Student: The target is a ribosomal protein eL8/eL30/eS12/Gadd45 domain-containing protein from the TACK group.

Target sequence: MKILNKSQIEGFLSQVVKKGKIIYGTNEVLEELKGSKAVIVSQSIKPNVRQKLYRDCKKNSIPIIEYDGSSIELGRAIGKNFRISVLSIKSTGGYDLKEILPEVKS

Starting nanobody: QVQLQESGGGLVQAGGSLRLSCAKSGRGFIIRIMGWFRQAPGKEREFVAAINLSTGSTNYADSVKGRFTILRDKGMNTAYLQMNSLEPEDTAVYYCAAEMIDPDIYVIKIFWGQGTQVTVSS

Here is the predicted structure of the unmutated complex.
Amino acid sequence: MKILNKSQIEGFLSQVVKKGKIIYGTNEVLEELKGSKAVIVSQSIKPNVRQKLYRDCKKNSIPIIEYDGSSIELGRAIGKNFRISVLSIKSTGGYDLKEILPEVKS
Amino acid sequence: QVQLQESGGGLVQAGGSLRLSCAKSGRGFIIRIMGWFRQAPGKEREFVAAINLSTGSTNYADSVKGRFTILRDKGMNTAYLQMNSLEPEDTAVYYCAAEMIDPDIYVIKIFWGQGTQVTVSS
């Protein structure tokens, strides 16, 4: 049991990018939000974009993980050499989302 | 606004003890896991200890096992780090961290304290 941190999220993403499906970019994520398993948001995201993501993800029952790193670091986690402020996981490729999404009792 | 309030740092001689505390203030978010990281000058922040507030399950870095103990309060919003047999190598800024979940929109976020200095003199 560990506090979820940058390294754990990055490790999970490096696996998912190989066998699953990730959409990245603010417009791309918002346009294809339905069917997303989770959304990951970097610290670099603009506040108004974060607010819109929170609202739209709530409407669609999509969990959000606030990634504790920059958009440069998030891009590197999925093998990109450019900034990624937000991404969504569309398919995990068989990896267990519970590695980064603990069950919430409501 | 949700905040983490930490206390208990200071100066102590080698072999001594200190107890850090960390408490959530503010409404919203539910704490799942609470713990400490530390950062010595010129080094990266490293994990120290964590406790699951609902189950009591704990985890420790190898460097502190047997010397540090993490404890929780029944109120489910406070954790303590008892640090015994302190060594000069334990000198660092200690940061409280909490993995919290907003149950209304299922947002998972790590909140950080401002840090407290622990200095162990020989």

Tutor: All the structures and binding effects discussed here are computed predictions, not measurements.

Student: Does I33V+V107I favour or disfavour binding? The binder's Ile33, in CDR1, touches target Met1 and Ile3, and its Val107, in CDR3, touches target Tyr54 and Ile64.

Tutor: It is predicted to disfavour binding, so the starting design remains the baseline. The variant cannot be placed reliably on the target, so contacts cannot tell us which change is responsible.

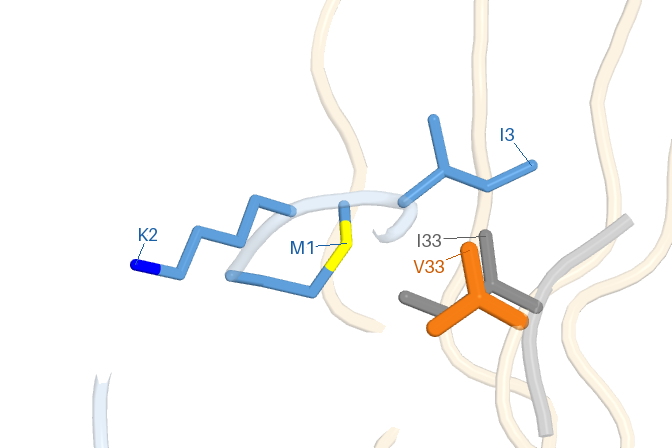
I33V beside target Met1, Lys2 and Ile3, with the old side chain gray, the new one orange and target residues blue. Dashes in these pictures mark polar contacts in a single prediction; the text counts only contacts that most of the models share.

Student: Is binding preserved with I105L+I110L? In CDR3, Ile105 rests against target Tyr54 and Lys58, and Ile110 against target Ile3, Leu4 and Asn5.

Tutor: Preserved and improved, by prediction, making this the baseline. Leu105 keeps both partners, Leu110 keeps target Ile3 and Asn5, and the binder's Phe37 loses target Ile3. Leucine may fit better by branching farther from the backbone, but the contacts don't explain the gain.

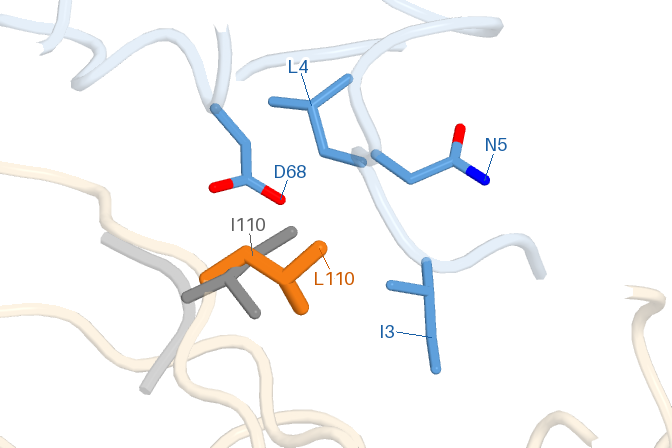
I110L beside target Ile3, Leu4, Asn5 and Asp68.

Student: Does I30V+I31P+N52K outperform the baseline? Ile30 and Ile31 in CDR1 make no lasting target contact, while Asn52 in CDR2 touches target Met1.

Tutor: It does in the predictions, and all three changes carry forward. Lys52 still touches target Met1, and Val30 and Pro31 stay off the interface. Proline might stiffen CDR1, and lysine might complement the target's nearby Glu103, but neither effect is isolated.

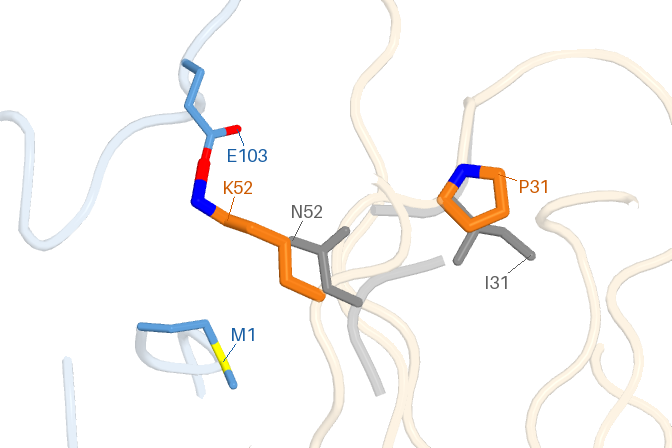
N52K and I31P, with target Met1 and Glu103.

Student: Does R32L+Y106G make the association less stable? Arg32 in CDR1 lies against target Pro102. Tyr106 in CDR3 touches target Pro63 and Lys105 and shares a backbone hydrogen bond with Ile64.

Tutor: Yes, the modelled association is far less stable. Leu32 still meets target Pro102, but Gly106 only grazes target Ile64. New contacts elsewhere, involving the binder's Asn59, Glu99 and Asp104, apparently cannot compensate. Losing the ring and the backbone bond is a plausible cause, though R32L may contribute.

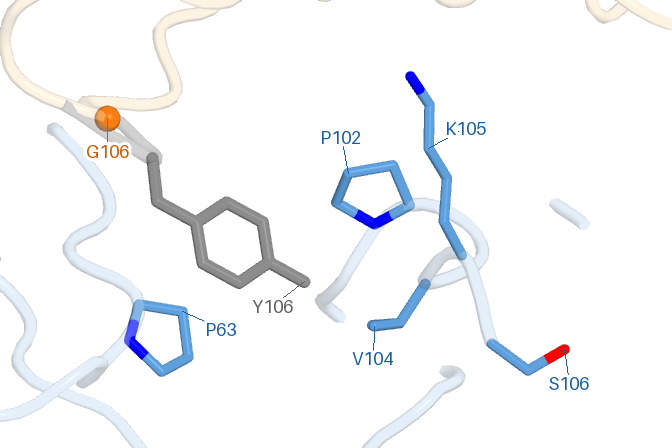
Y106G with target Pro63, Pro102, Val104 and Lys105.

Student: Can I order L105Q+K109N without worrying about losing binding? These CDR3 residues contact target Tyr54 and Glu66, respectively.

Tutor: No, predicted binding drops sharply, and no dependable complex emerges. The variant removes both a hydrophobic partner for the tyrosine and a positive charge beside the glutamate, and either loss could matter.

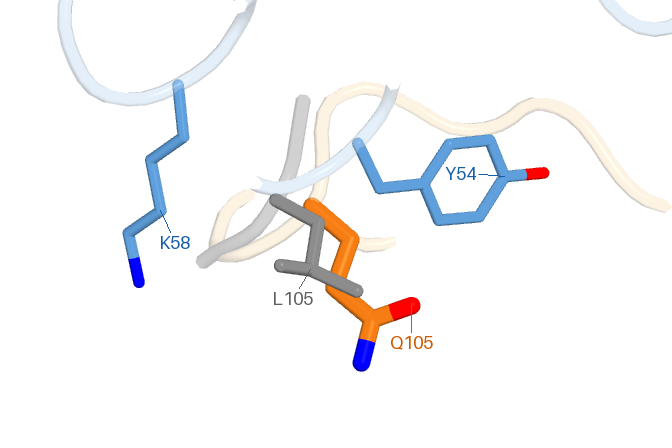
L105Q beside target Tyr54 and Lys58.

Student: Imagine the baseline with only R32P+S57E. Binder Arg32 touches target Pro102, and Ser57 in CDR2 brushes target Met1. How would affinity compare?

Tutor: Predicted affinity is much lower. Glu57 rests against target Met1 and binder Asn59 hydrogen-bonds to that residue's backbone, but Pro32 loses target Pro102 and only skims Glu103. Both variants replacing Arg32 fare badly, hinting that its long, charged side chain is useful.

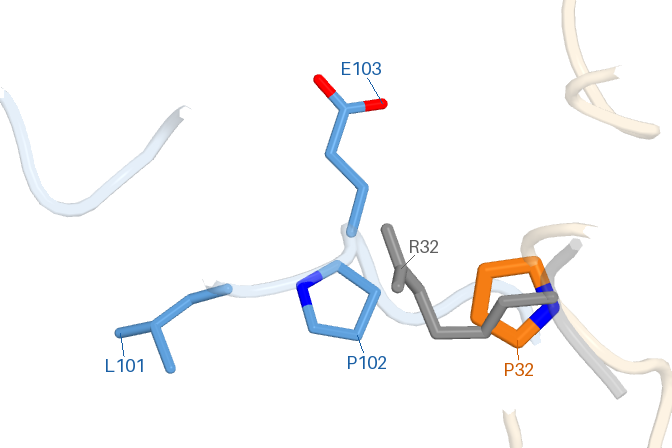
R32P beside target Leu101, Pro102 and Glu103.

Student: Does T58V+V107N favour or disfavour binding? Thr58 in CDR2 scarcely reaches target Met1, while binder Val107 sits against target Tyr54 and Ile64.

Tutor: It strongly disfavours predicted binding, leaving the binder's placement uncertain. A polar amide probably suits those aromatic and aliphatic neighbours poorly, although T58V could share the blame.

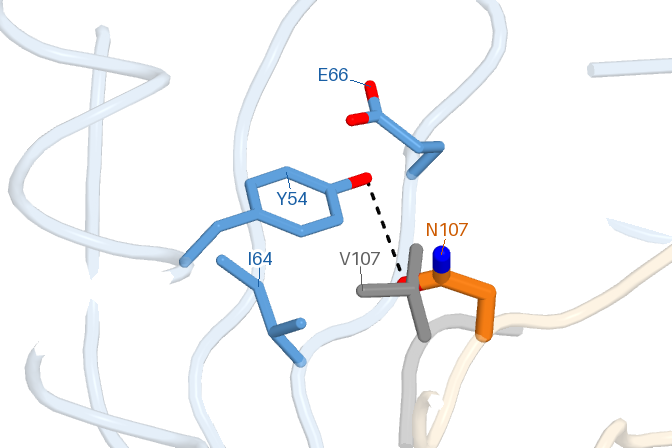
V107N beside target Tyr54, Ile64 and Glu66.

Student: Is binding preserved with N59I+V107L? Asn59 in CDR2 grazes target Met1, and binder Val107 again starts against target Tyr54 and Ile64.

Tutor: No, it is predicted to be greatly reduced. Yet Ile59 settles against target Met1, and Leu107 keeps both partners and adds target Glu66. The contacts don't account for the loss: touching more of the target need not mean fitting it better.

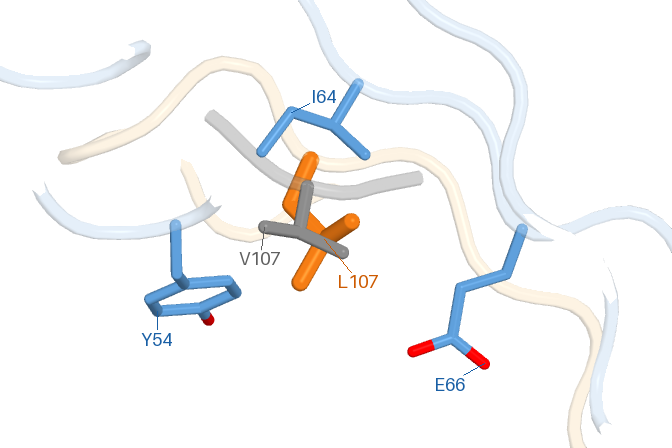
V107L beside target Tyr54, Ile64 and Glu66.

Student: Is it fair to say G35R+V107W outperforms the baseline? Gly35 in CDR1 lightly touches target Ile3, and binder Val107 meets target Tyr54 and Ile64.

Tutor: No, it is computed to underperform badly, with no trustworthy bound arrangement. Both changes put bulky side chains where small ones face the target, so crowding is a reasonable guess.

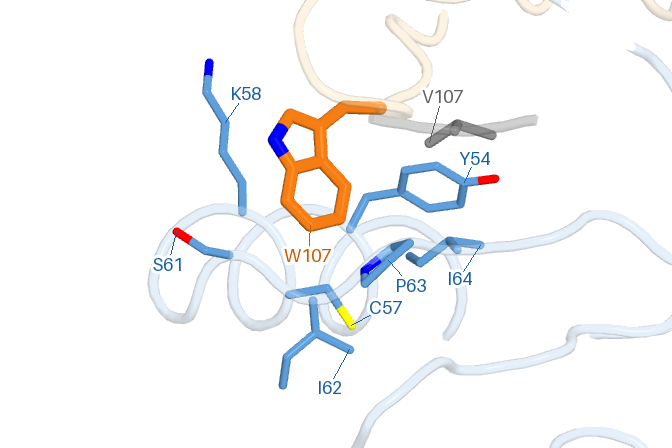
V107W with target Tyr54, Cys57, Lys58 and Ile64 among the surrounding residues.

Student: Does K52R+I108V destabilize the association? Binder Lys52 touches target Met1. Ile108 in CDR3 forms backbone hydrogen bonds with target Ile64 and Glu66 and nestles against Ile65 and Pro102.

Tutor: Yes, the predicted association is less stable, although Arg52 and Val108 retain all those contacts. Valine, one carbon smaller, may fill the hydrophobic space less completely, but the arginine's effect cannot be separated out.

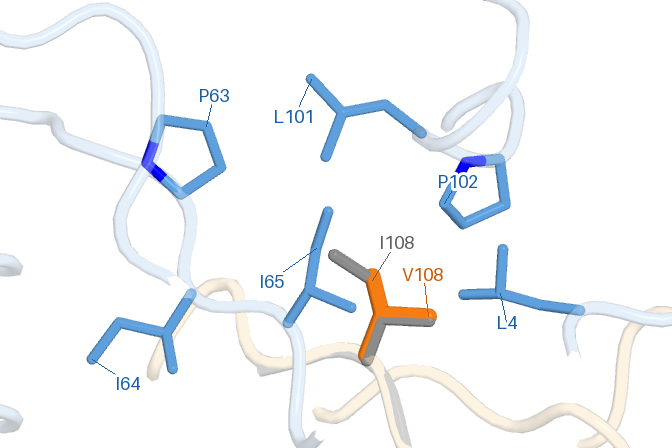
I108V with target Leu4, Ile64, Ile65, Leu101 and Pro102.

Student: Could I order I33P+A50T and expect to keep binding? Binder Ile33 contacts target Met1 and Ile3, and Ala50 in CDR2 just reaches that methionine.

Tutor: No, binding is expected to fall steeply, and the complex cannot be modelled with confidence. Proline removes a backbone hydrogen-bond donor and might distort this part of the binder, while threonine adds bulk nearby.

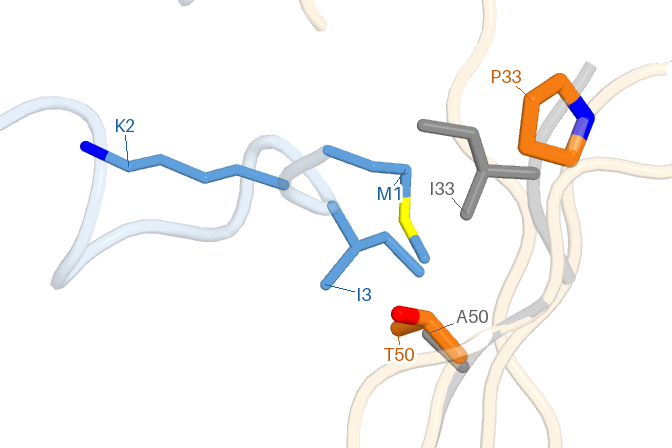
I33P and A50T laid onto the earlier design's pose, with target Met1, Lys2 and Ile3.

Student: Suppose the only change is E99T. Glu99 in CDR3 hydrogen-bonds to the backbone of target Leu4. How would affinity compare?

Tutor: Predicted affinity is higher, and this becomes the baseline. Thr99 keeps the hydrogen bond and also touches target Pro102. Here the credit belongs to one change, probably because a compact, neutral side chain supplies the bond without placing a charge among nonpolar residues.

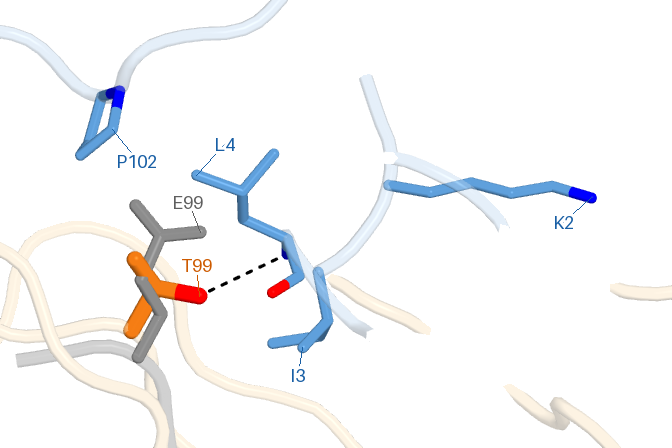
E99T beside target Lys2, Ile3, Leu4 and Pro102.

Student: Does Y106G alone favour or disfavour binding? Binder Tyr106 now lies against target Pro63 and Val104, with its backbone bonded to Ile64.

Tutor: It disfavours binding in the predictions. Gly106 keeps the backbone bond but loses both packing contacts, and neighbouring Val107 loses target Ile64. Backbone pairing alone seems unable to replace what the ring provides.

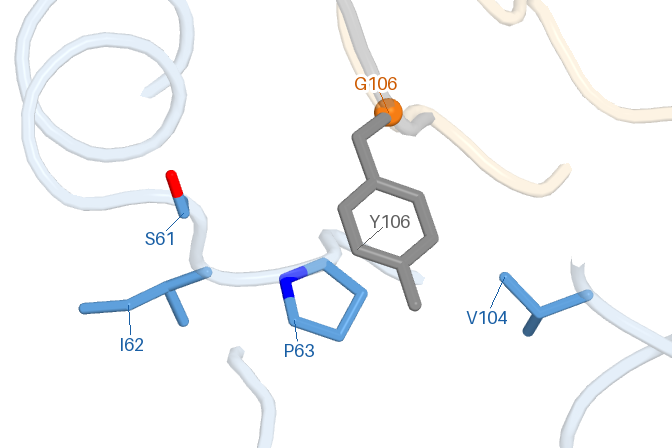
Y106G beside target Ser61, Ile62, Pro63 and Val104.

Student: Is binding preserved with Y106I+V107M+L110E? In CDR3, Tyr106 engages target Pro63, Ile64 and Val104; Val107 meets target Tyr54 and Ile64; and Leu110 meets target Asn5 and Asp68.

Tutor: No, computed binding is much reduced, with no reliable placement. Glu110 could repel target Asp68, and the other changes reshape the segment that pairs with the target's strand. Their separate costs are unknown.

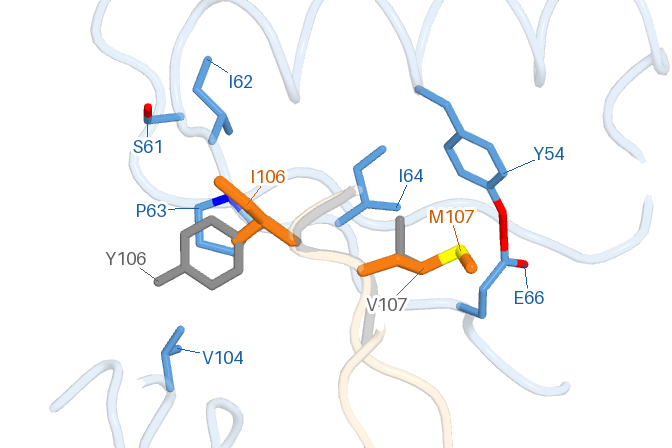
Y106I and V107M with target Tyr54, Pro63, Ile64, Glu66 and Val104.

Student: Does I33V alone outperform the baseline? Binder Ile33 touches target Met1 and Ile3.

Tutor: No, predicted performance is on par, so the baseline stays. Val33 keeps target Ile3 and loses Met1 at little apparent cost. That casts suspicion on V107I in the earlier pairing, although the baseline has since changed.

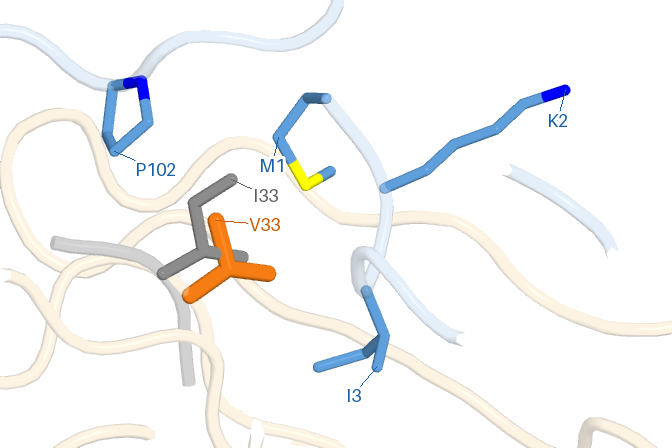
I33V beside target Met1, Lys2, Ile3 and Pro102.

Student: Does combining them as I33V+Y106G make the association less stable? Binder Ile33 starts on target Met1 and Ile3, and binder Tyr106 on target Pro63, Ile64 and Val104.

Tutor: Yes, modelled stability falls. Val33 holds both partners here, but Gly106 retains only a glancing contact with target Ile64. Given how each change behaves alone, the missing tyrosine is the likely cause.

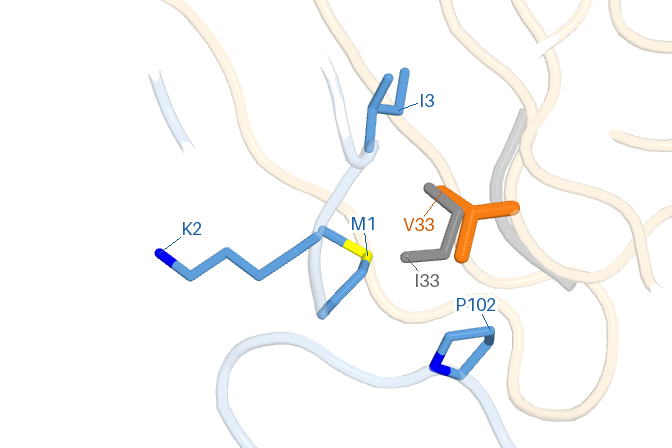
I33V with target Met1, Lys2, Ile3 and Pro102.

Student: Can I order F29W+Y106G without risking binding? Phe29 in CDR1 has no consistent target contact, while binder Tyr106 has those same three partners.

Tutor: No, binding is predicted to drop. Trp29 finds no steady partner either, and Gly106 merely brushes target Pro63 and Ile64. A larger ring away from the interface apparently cannot replace one within it.

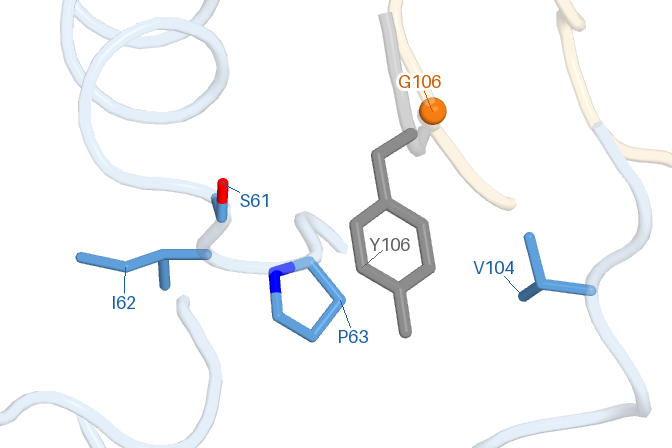
Y106G with target Ser61, Ile62, Pro63 and Val104.

Student: Picture the baseline with L53R+S54R in CDR2. Leu53 makes no lasting target contact, and Ser54 hydrogen-bonds to target Glu103. How would affinity compare?

Tutor: Computed affinity is far lower, and the bound geometry is uncertain. Arginine near glutamate sounds attractive, but two beside the binder's Lys52 may concentrate too much bulk and charge, while sacrificing serine's hydrogen bond.

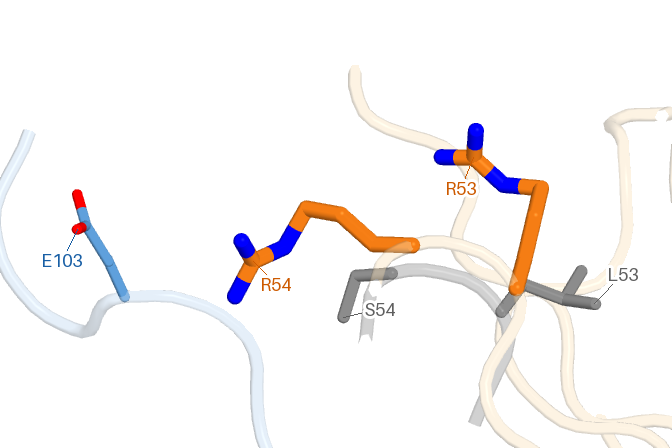
S54R and L53R with target Glu103.

Student: Is it fair to say I33V+D102N outperforms the baseline? Binder Ile33 contacts target Met1 and Ile3, and Asp102 in CDR3 has no steady target partner.

Tutor: Yes, it is predicted to bind better, and both changes are kept. Val33 touches both partners, Asn102 still has none, and binder Val107 loses target Ile64. Since I33V alone is about neutral, D102N probably supplies the gain, by itself or together with valine. The contacts don't explain it, though removing a charge might alter the loop's preferred shape.

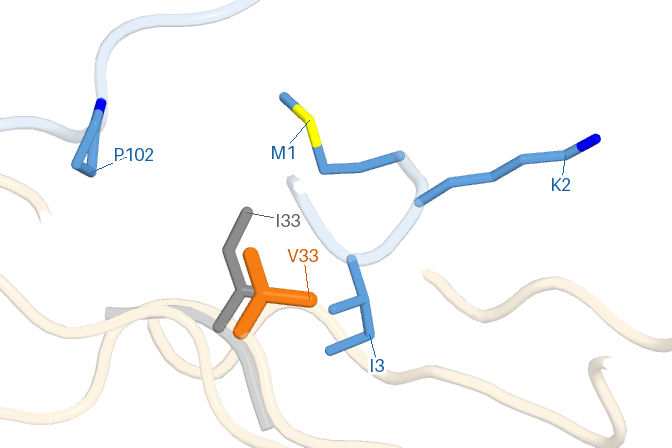
I33V near target Met1, Lys2, Ile3 and Pro102.

Student: Which design is best overall?

Tutor: That last variant, whose predicted binding is far better than the starting design's, with a confidently modelled interface. It carries I30V+I31P+I33V+N52K+E99T+D102N+I105L+I110L.

Final sequence: QVQLQESGGGLVQAGGSLRLSCAKSGRGFVPRVMGWFRQAPGKEREFVAAIKLSTGSTNYADSVKGRFTILRDKGMNTAYLQMNSLEPEDTAVYYCAATMINPDLYVIKLFWGQGTQVTVSS

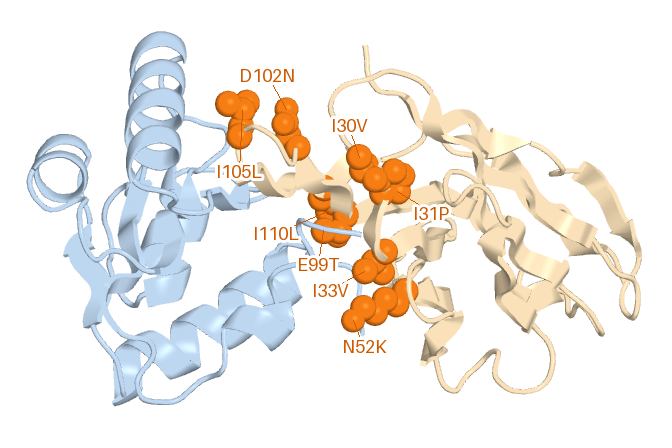
The whole final complex, with the target pale blue, the binder pale orange and side chains that differ from the start as orange spheres.

Student: What does this target want from a binder?

Tutor: The predictions favour a CDR3 that pairs with the target's strand, through backbone hydrogen bonds from binder Tyr106 and Ile108 to target Ile64 and Glu66. Around that pairing they favour closely fitting hydrophobic side chains: a ring at 106 for target Pro63 and Val104, isoleucine at 108 for target Ile65 and Pro102, and Leu105 and a small Val107 for target Tyr54. Binder Lys109 lies against target Glu66, Leu110 meets target Asn5 and Asp68, and framework Trp112 hydrogen-bonds to that aspartate.

At the target's N-terminus, they favour nonpolar packing on Ile3, supplied by binder Val33, Phe37 and Ala97, and a small, neutral Thr99 bonding to the backbone of target Leu4. At the C-terminal end, binder Arg32 hydrogen-bonds to the backbone of target Glu103 and Val104, binder Ile101 covers target Pro102 and Val104, and binder Lys52 forms a salt bridge with target Glu103.

The clearest thing to avoid is glycine at binder position 106. Every variant replacing Val107 or Arg32 also loses predicted binding, as do those with polar replacements at 105 or 110, proline at 33, or arginines at 35, 53 and 54. Those changes always come with others, so their individual effects remain inferences.